Biochemist: What surface does this minibinder cover on 6,7-dimethyl-8-ribityllumazine synthase from Actinomycetota?

The target is: MSSYSEAEAQAYSGSLKVAENDAYVLVASRYNDFITRELIDGVTNGLKFYGASEKNIELVRVPGAMEIPLAAKWLAATGRYCAIICLGSVIRGATTHYEVVVNACSEGVARVGLESGVPTIFGVLTTENIEQAIERSEMTLGNKGHEFAATAIEMVALKRSI

The starting binder is: QDFTRREQRFLRVFARHAYSKDPERDAAQMAQYLTDKHIALIRRFQEENPDPKYTRLYQLLLKYRALNR

Modelled complex:
């Protein structure tokens, strides 16, 4: 039986390193854009921090979270992007459709990744209120966009190592 | 007199999105999640920090909040 240290030494893992011509596309909902716009900036800054060129970061806007999976599928099919990062903000309380929107979006995004083999990151905030959404997207503290960028980069690198 | 850290985060989002290219859409969507407390914070902030864009967004938020009632 291999020890944990031996297993870890043999593990495939992704580094946080961007290859020179790696192309990323952000699929961003226009709904609740006062939050989503902050996430776009956070992801863009995160990608650039790890070495992505701004010219290789593309943005596609869709009306709402329900439209994210289909747009991601179209973009995955082009073969142009090493990863797809889906961004949005769904806040409970304005409608009775919160769970419907969240489930349809998250399941659809997961399906795009599995069916296409392109790392497809679910960066849609699903929160109980606006304060939570701000906490997860405000640039001076806790912007999740950097984490989504790092996740995308790691998954691209992992795929290439296996 | 001083805004708390939580109030400052909220107000930074407001201030940044006062310069939105689509202030009507932003106001309409944002207004549905704001409480009276949020409105009071924005009122005080834009009074203490005069800027036509802050006043514009504040007025749009009041408009769309009233329409949601």
């Amino acid at each position: 039986m291999s020890s944990y240290s031996e297993a870890e030494a043999q593990a495939y893992s992704g580094s946080l390193k961007v290859a020179e011509n790696d192309a990323y596309v952000l699929v961003a909902s226009r709904y609740n854009d006062f939050i989503t716009r902050e996430l776009i900036d956070g992801v863009t800054n995160g990608l650039k921090f790890y070495g992505a060129s701004e010219k290789n970061i593309e943005l596609v806007r869709v009306p709402g979270a329900m439209e994210i999976p289909l747009a991601a599928k179209w973009l995955a099919a082009t073969g142009r992007y090493c990863a797809i990062i889906c961004l949005g903000s769904v806040i409970r309380g304005a409608t009775t459709h919160y769970e419907v929107v969240v489930n349809a979006c998250s399941e659809g995004v997961a399906r795009v990744g599995l069916e296409s083999g392109v790392p497809t990151i679910f960066g849609v905030l699903t929160t109980e209120n606006i304060e939570q959404a701000i906490e997860r997207s405000e640039m001076t503290l806790g912007n999740k966009g950097h984490e989504f960028a790092a996740t995308a980069i790691e998954m691209v690198a992992l795929k290439r190592s296996i | 007199q001083d805004f708390t850290r939580r109030e400052q985060r909220f107000l930074r989002v407001f201030a940044r999105h006062a310069y939105s290219k689509d202030p009507e859409r932003d106001a309409a969507q944002m207004a549905q999640y704001l409480t009276d407390k949020h409105i009071a914070l924005i009122r005080r902030f834009q009074e203490e920090n005069p800027d036509p864009k802050y006043t514009r967004l504040y007025q749009l938020l009041l408009k769309y909040r009233a329409l949601n009632r």

Structural biologist: It covers helices and loops where the target's Y31, F34, I91, I130 and I134 offer hydrophobic packing, alongside R37 and the acidic E38, D41, E131, E135 and E138. All structures and binding effects here are computed predictions, not measurements.

Biochemist: Each step mutates the parent, the best binder so far. What do R9->K and R16->Y do?

Structural biologist: Binder R9 rests against target E138, and R16 forms salt bridges with target E38 and D41. Predicted binding is much weaker. No reliable bound structure emerges, but tyrosine cannot replace those ion pairs.

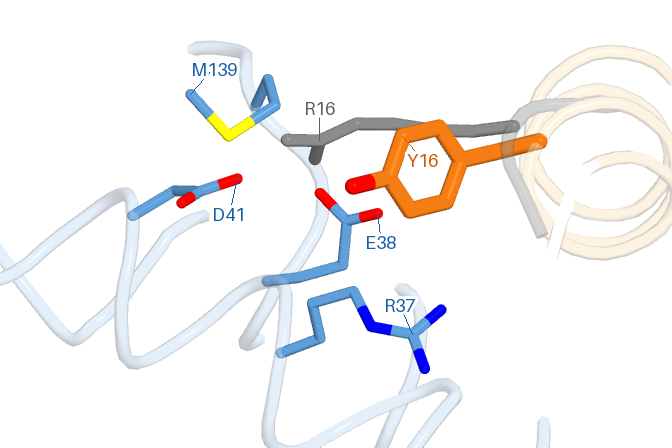
R16->Y near target E38 and D41, with the old side chain gray, the new one orange and target residues blue. Throughout, dashed lines are the polar contacts of just the one model drawn; only those that persist from model to model count as bonds in the text.

Biochemist: And R16->P with Q29->K?

Structural biologist: R16 pairs with those acids, while Q29 lies against target Y31 and hydrogen-bonds to the N32 backbone. Predicted affinity falls sharply. The binder's placement is uncertain; proline may distort its first helix besides removing a charge.

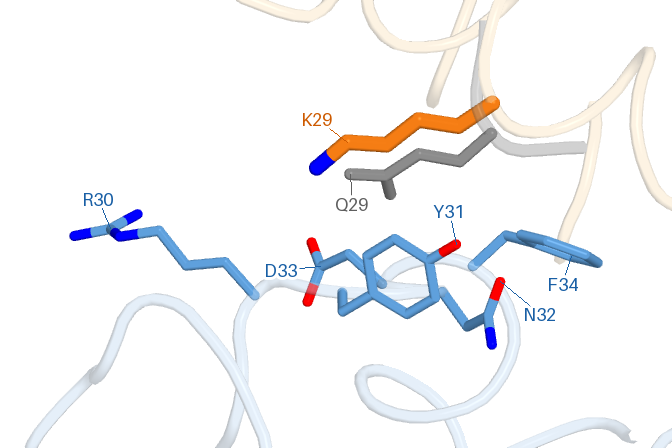
Q29->K near target Y31 and N32.

Biochemist: What about R12->F and D26->S?

Structural biologist: R12 pairs with target E138 and hydrogen-bonds to T140; D26 pairs with target R37. Computed binding goes down. The new contacts are unclear, though losing two salt bridges is a plausible cause.

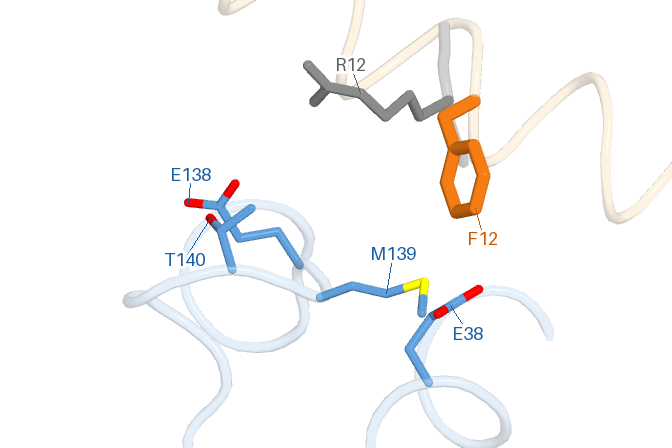
R12->F near target E138 and T140.

Biochemist: Next, D26->N, Q32->K, Y33->M and L34->V?

Structural biologist: Besides D26's salt bridge, this involves Q32's hydrogen bond to target Y31, Y33's packing against target I91 and I130, and L34's slight contact with I130. The step is predicted to be very harmful. Without a dependable complex, I cannot apportion blame.

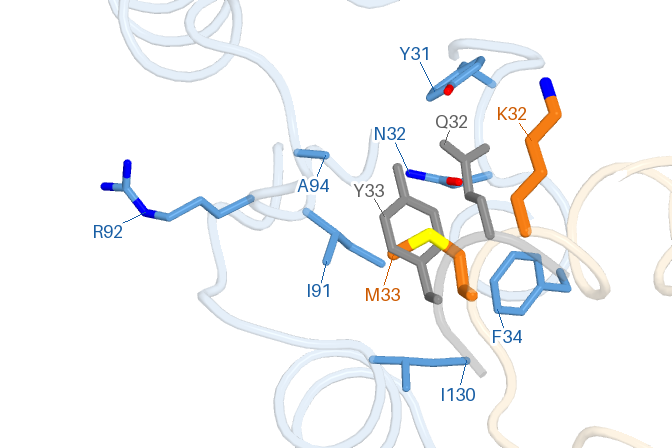
Y33->M and Q32->K near target Y31, I91 and I130.

Biochemist: How about R16->H with Y33->N?

Structural biologist: R16 holds two target acids, and Y33 two target isoleucines. Predicted binding is far weaker. The arrangement is unresolved, but these shorter side chains probably sacrifice both charge pairing and hydrophobic cover.

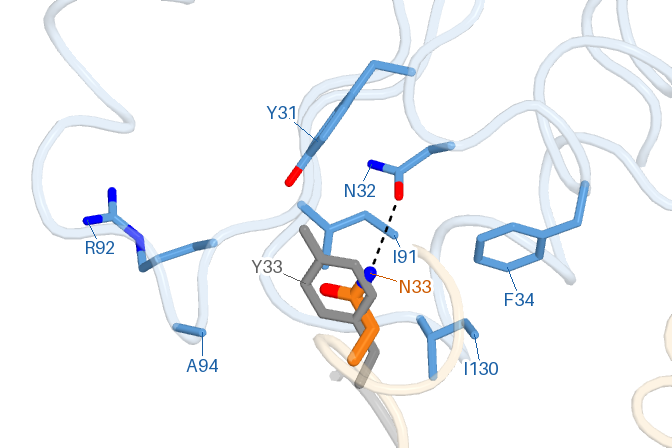
Y33->N near target I91 and I130.

Biochemist: And H17->A with Q32->E?

Structural biologist: H17 sits against target F34, and Q32 hydrogen-bonds to target Y31. Predicted affinity rises greatly, making this the parent. A17 only grazes target R37, and E32 grazes Y31. Binder R6 now pairs with target E131, H38 packs against that glutamate, and D26 no longer sits close to the like-charged target D33. Alanine may let the helices settle better, but neither mutation is tested alone.

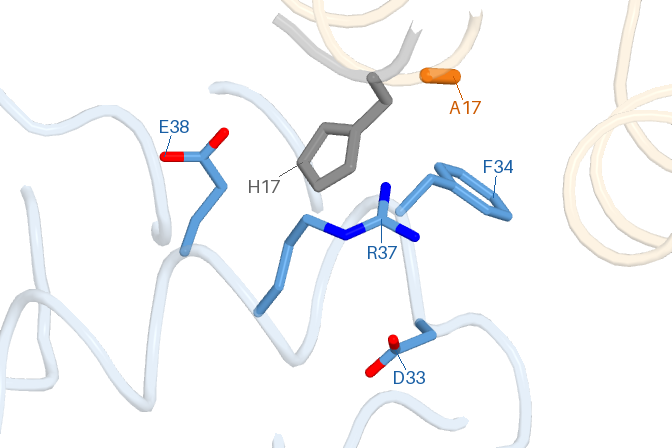
H17->A near target F34 and R37.

Biochemist: What do R6->N and D26->Y do?

Structural biologist: R6 and D26 form salt bridges with target E131 and R37, respectively. Computed binding goes down steeply. N6 has no lasting contact, while Y26 hydrogen-bonds to target D33 and R37 and lies against F34. Those gains apparently cannot replace two ion pairs.

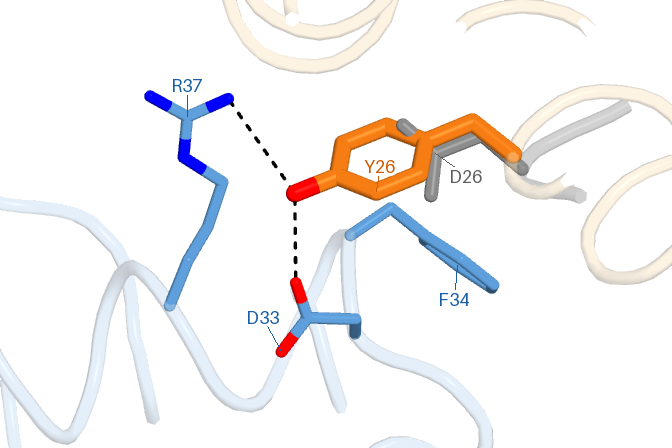
D26->Y near target D33, F34 and R37.

Biochemist: Then Q29->E and L34->F?

Structural biologist: Q29 meets target Y31 and N32; L34, in a binder loop, brushes target I130. The pair is predicted to be harmless, and the parent stays. E29 keeps the backbone hydrogen bond, and the new phenylalanine reaches target F34 and I130. Losing binder R6's salt bridge may offset that packing.

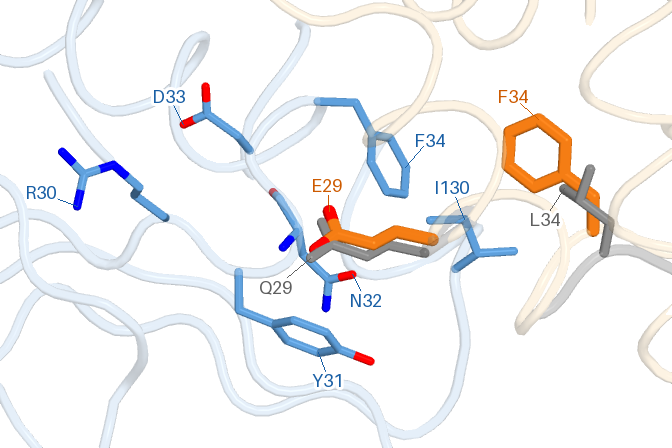
Q29->E and L34->F near target Y31, F34 and I130.

Biochemist: What of A17->L, Q29->N, E32->K and Y33->A?

Structural biologist: A17 and E32 touch the target lightly, Q29 bonds to its backbone, and Y33 covers its I91 and I130. Predicted affinity falls a long way. L17 reaches target F34 and K32 target A94, but N29 loses the backbone bond and A33 loses I91, which probably matters more.

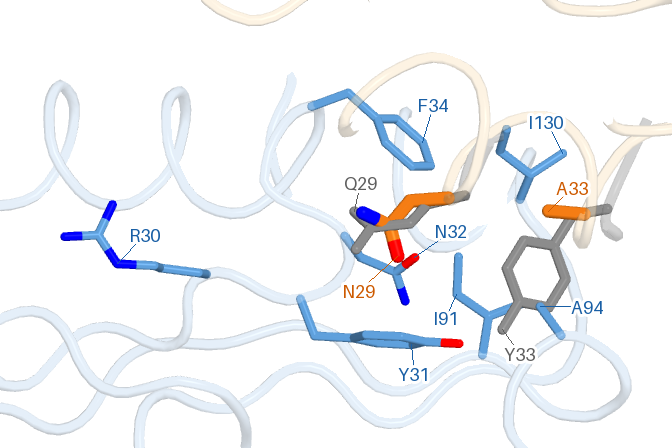
Q29->N and Y33->A near target N32, I91 and I130.

Biochemist: And R16->E, R25->K, M30->F and L34->Y?

Structural biologist: In order, the old residues neighbour target E38 and D41, R30, F34, and I130. The step is predicted to weaken binding greatly. The last three replacements keep the same neighbours, but E16 puts a negative charge beside E38, so repulsion is a likely cause.

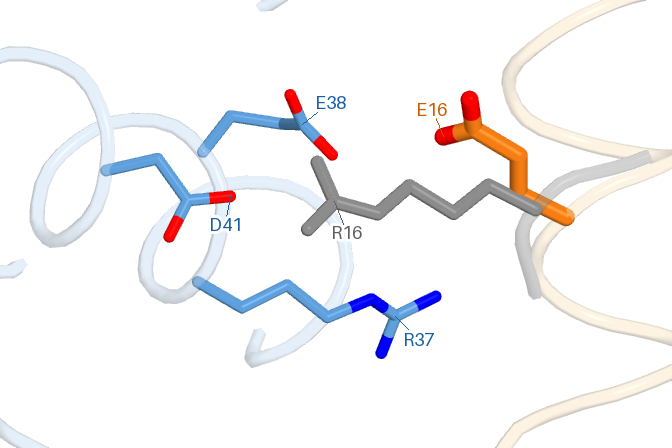
R16->E near target E38 and D41.

Biochemist: How do D2->G, F10->L, S20->A and H38->L fare?

Structural biologist: D2 has no stable contact, F10 meets target I134, S20 skims target R37, and H38 hydrogen-bonds to target E131. Predicted binding is about the same, so the parent remains. L10 still covers I134, and L38 rests on E131 without the hydrogen bond, suggesting that packing may suffice there.

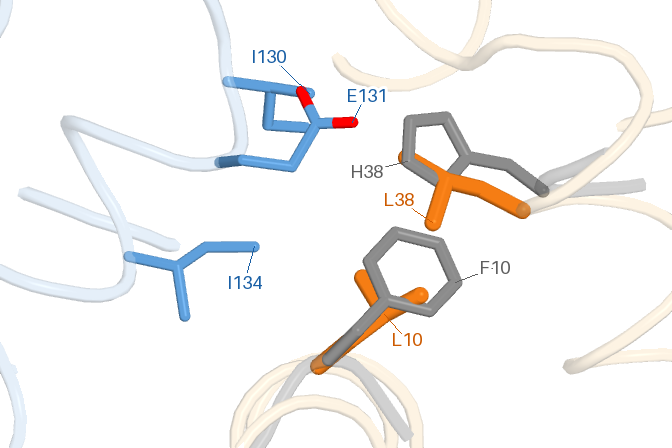
H38->L and F10->L near target E131 and I134.

Biochemist: Next, F10->K, R16->L, S20->P and R25->L?

Structural biologist: F10 covers target I134, R16 pairs with its acids, S20 skims target R37, and R25 sits near the like-charged target R30. Computed binding goes far down. K10 pairs with target E131, P20 and the L16 backbone contact R37, and L25 has no steady partner. Losing R16's salt bridges and F10's packing probably outweighs the gains.

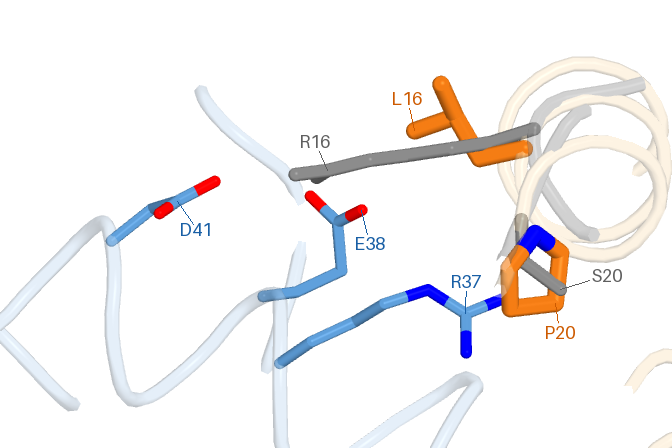
R16->L and S20->P near target R37, E38 and D41.

Biochemist: What about D26->Y with Q29->S?

Structural biologist: D26 pairs with target R37, and Q29 bonds to the target's N32 backbone. Predicted binding is much weaker. Y26 again hydrogen-bonds to target D33 and R37, while S29 keeps only target Y31. Both original bonds are gone, and binder R16 now lies near R37, possibly adding repulsion.

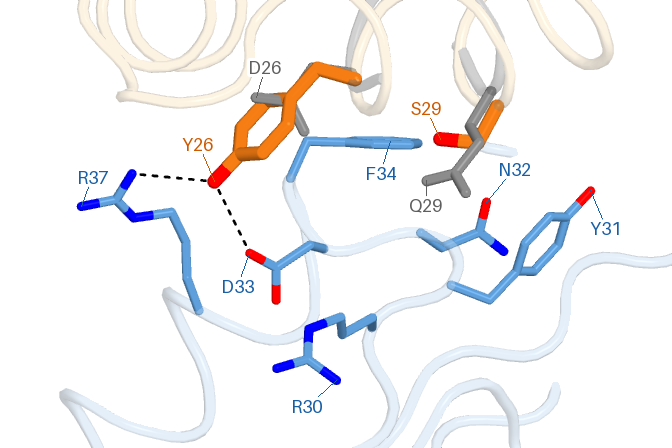
D26->Y and Q29->S near target N32, D33 and R37.

Biochemist: And R6->N, R16->Y, Q29->R and Y33->Q?

Structural biologist: Both arginines pair with target acids, Q29 holds target N32, and Y33 covers target I91 and I130. This is predicted to be very harmful. No trustworthy placement results, perhaps because both helices lose anchors together.

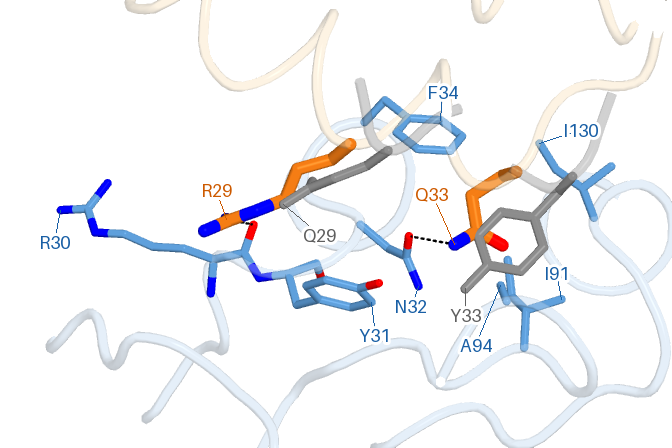
Y33->Q and Q29->R near target N32, I91 and I130.

Biochemist: Then R16->P and D26->N?

Structural biologist: R16 bridges to target E38 and D41, and D26 to target R37. Predicted affinity falls sharply. P16 merely brushes R37, and N26 brushes target D33 and F34. Lost charge pairing, perhaps with helix strain from proline, would explain it.

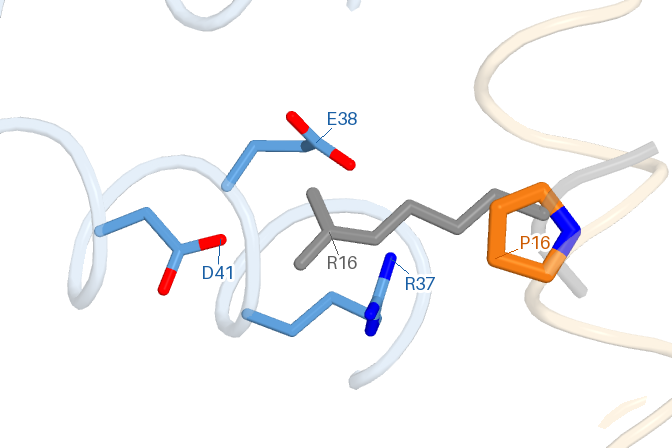
R16->P near target R37, E38 and D41.

Biochemist: What of R6->K, R9->L, F10->L and Q29->H?

Structural biologist: The first three contact target E131, E138 and I134, respectively, and Q29 meets target Y31 and N32. Predicted binding is stronger, and this becomes the parent. K6 pairs with target E135, and both leucines keep the earlier partners, though binder R12 loses its salt bridge. H29 retains the backbone bond while nestling against target Y31, N32 and F34, and binder L34 packs against target I130. Broader packing may help, but no single mutation can take the credit.

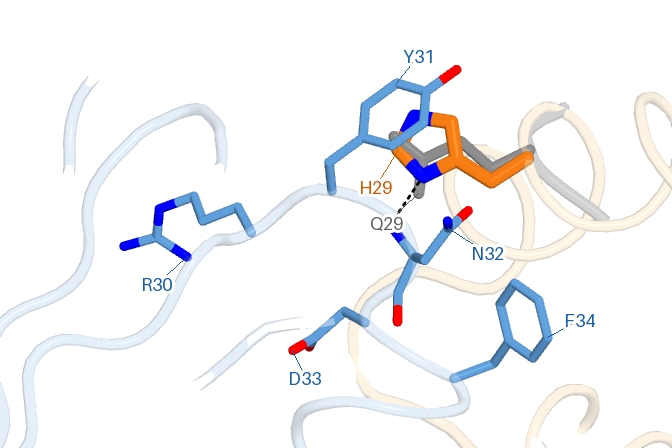
Q29->H near target Y31, N32 and F34.

Biochemist: And L9->M, A17->K, H29->Q and E32->L?

Structural biologist: L9 rests on target E138, A17 grazes target R37, H29 has the contacts just described, and E32 now hydrogen-bonds to target Y31. Computed binding goes down sharply. M9 adds packing and Q29 keeps the backbone bond, but L32 loses the bond to Y31. K17 pairs with target D33 while binder D26 loses R37, so lysine may disturb that network.

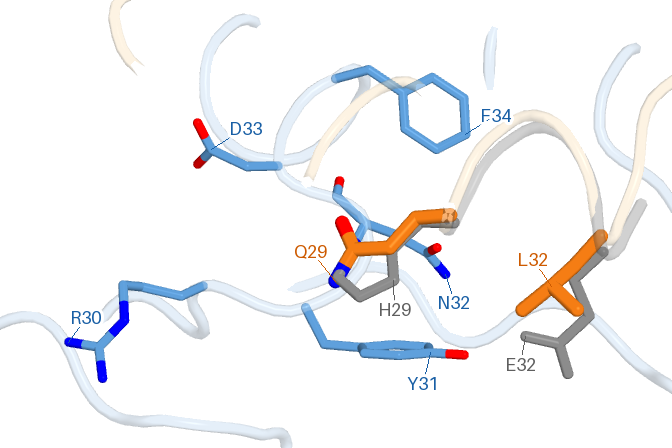
H29->Q and E32->L near target Y31 and N32.

Biochemist: Which design is best overall?

Structural biologist: The one carrying H17->A and Q32->E, then R6->K, R9->L, F10->L and Q29->H. Its predicted binding is much stronger than the starting binder's, with a confidently modelled interface.

Its sequence is: QDFTRKEQLLLRVFARAAYSKDPERDAAHMAEYLTDKHIALIRRFQEENPDPKYTRLYQLLLKYRALNR

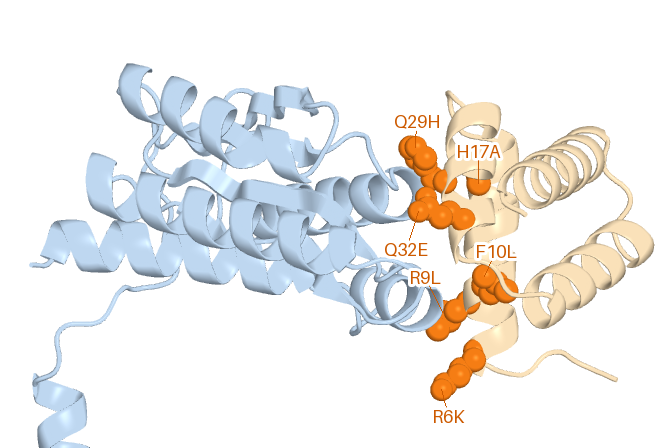
The final complex, with the target pale blue, the binder pale orange and side chains that differ from the start as orange spheres.

Biochemist: So what does this target want from a binder?

Structural biologist: The predictions favor hydrophobic packing with matched charges around it, although every step combines mutations, so individual roles are inferred. For charge, they favor arginine at binder position 16 facing target E38, aspartate at 26 facing target R37, and a basic residue at 6 near target E131 or E135.

For packing, they favor leucine or phenylalanine at 10 against target I134, binder V13 and M30 against target F34, and tyrosine at 33 over target I91 and I130. Position 29 suits a side chain that reaches the target's N32 backbone, as histidine, glutamine and glutamate do, and 17 suits a small alanine. They argue against replacing binder R16, neutralizing D26, shortening 29 or 33, or enlarging 17, even when new contacts appear in exchange.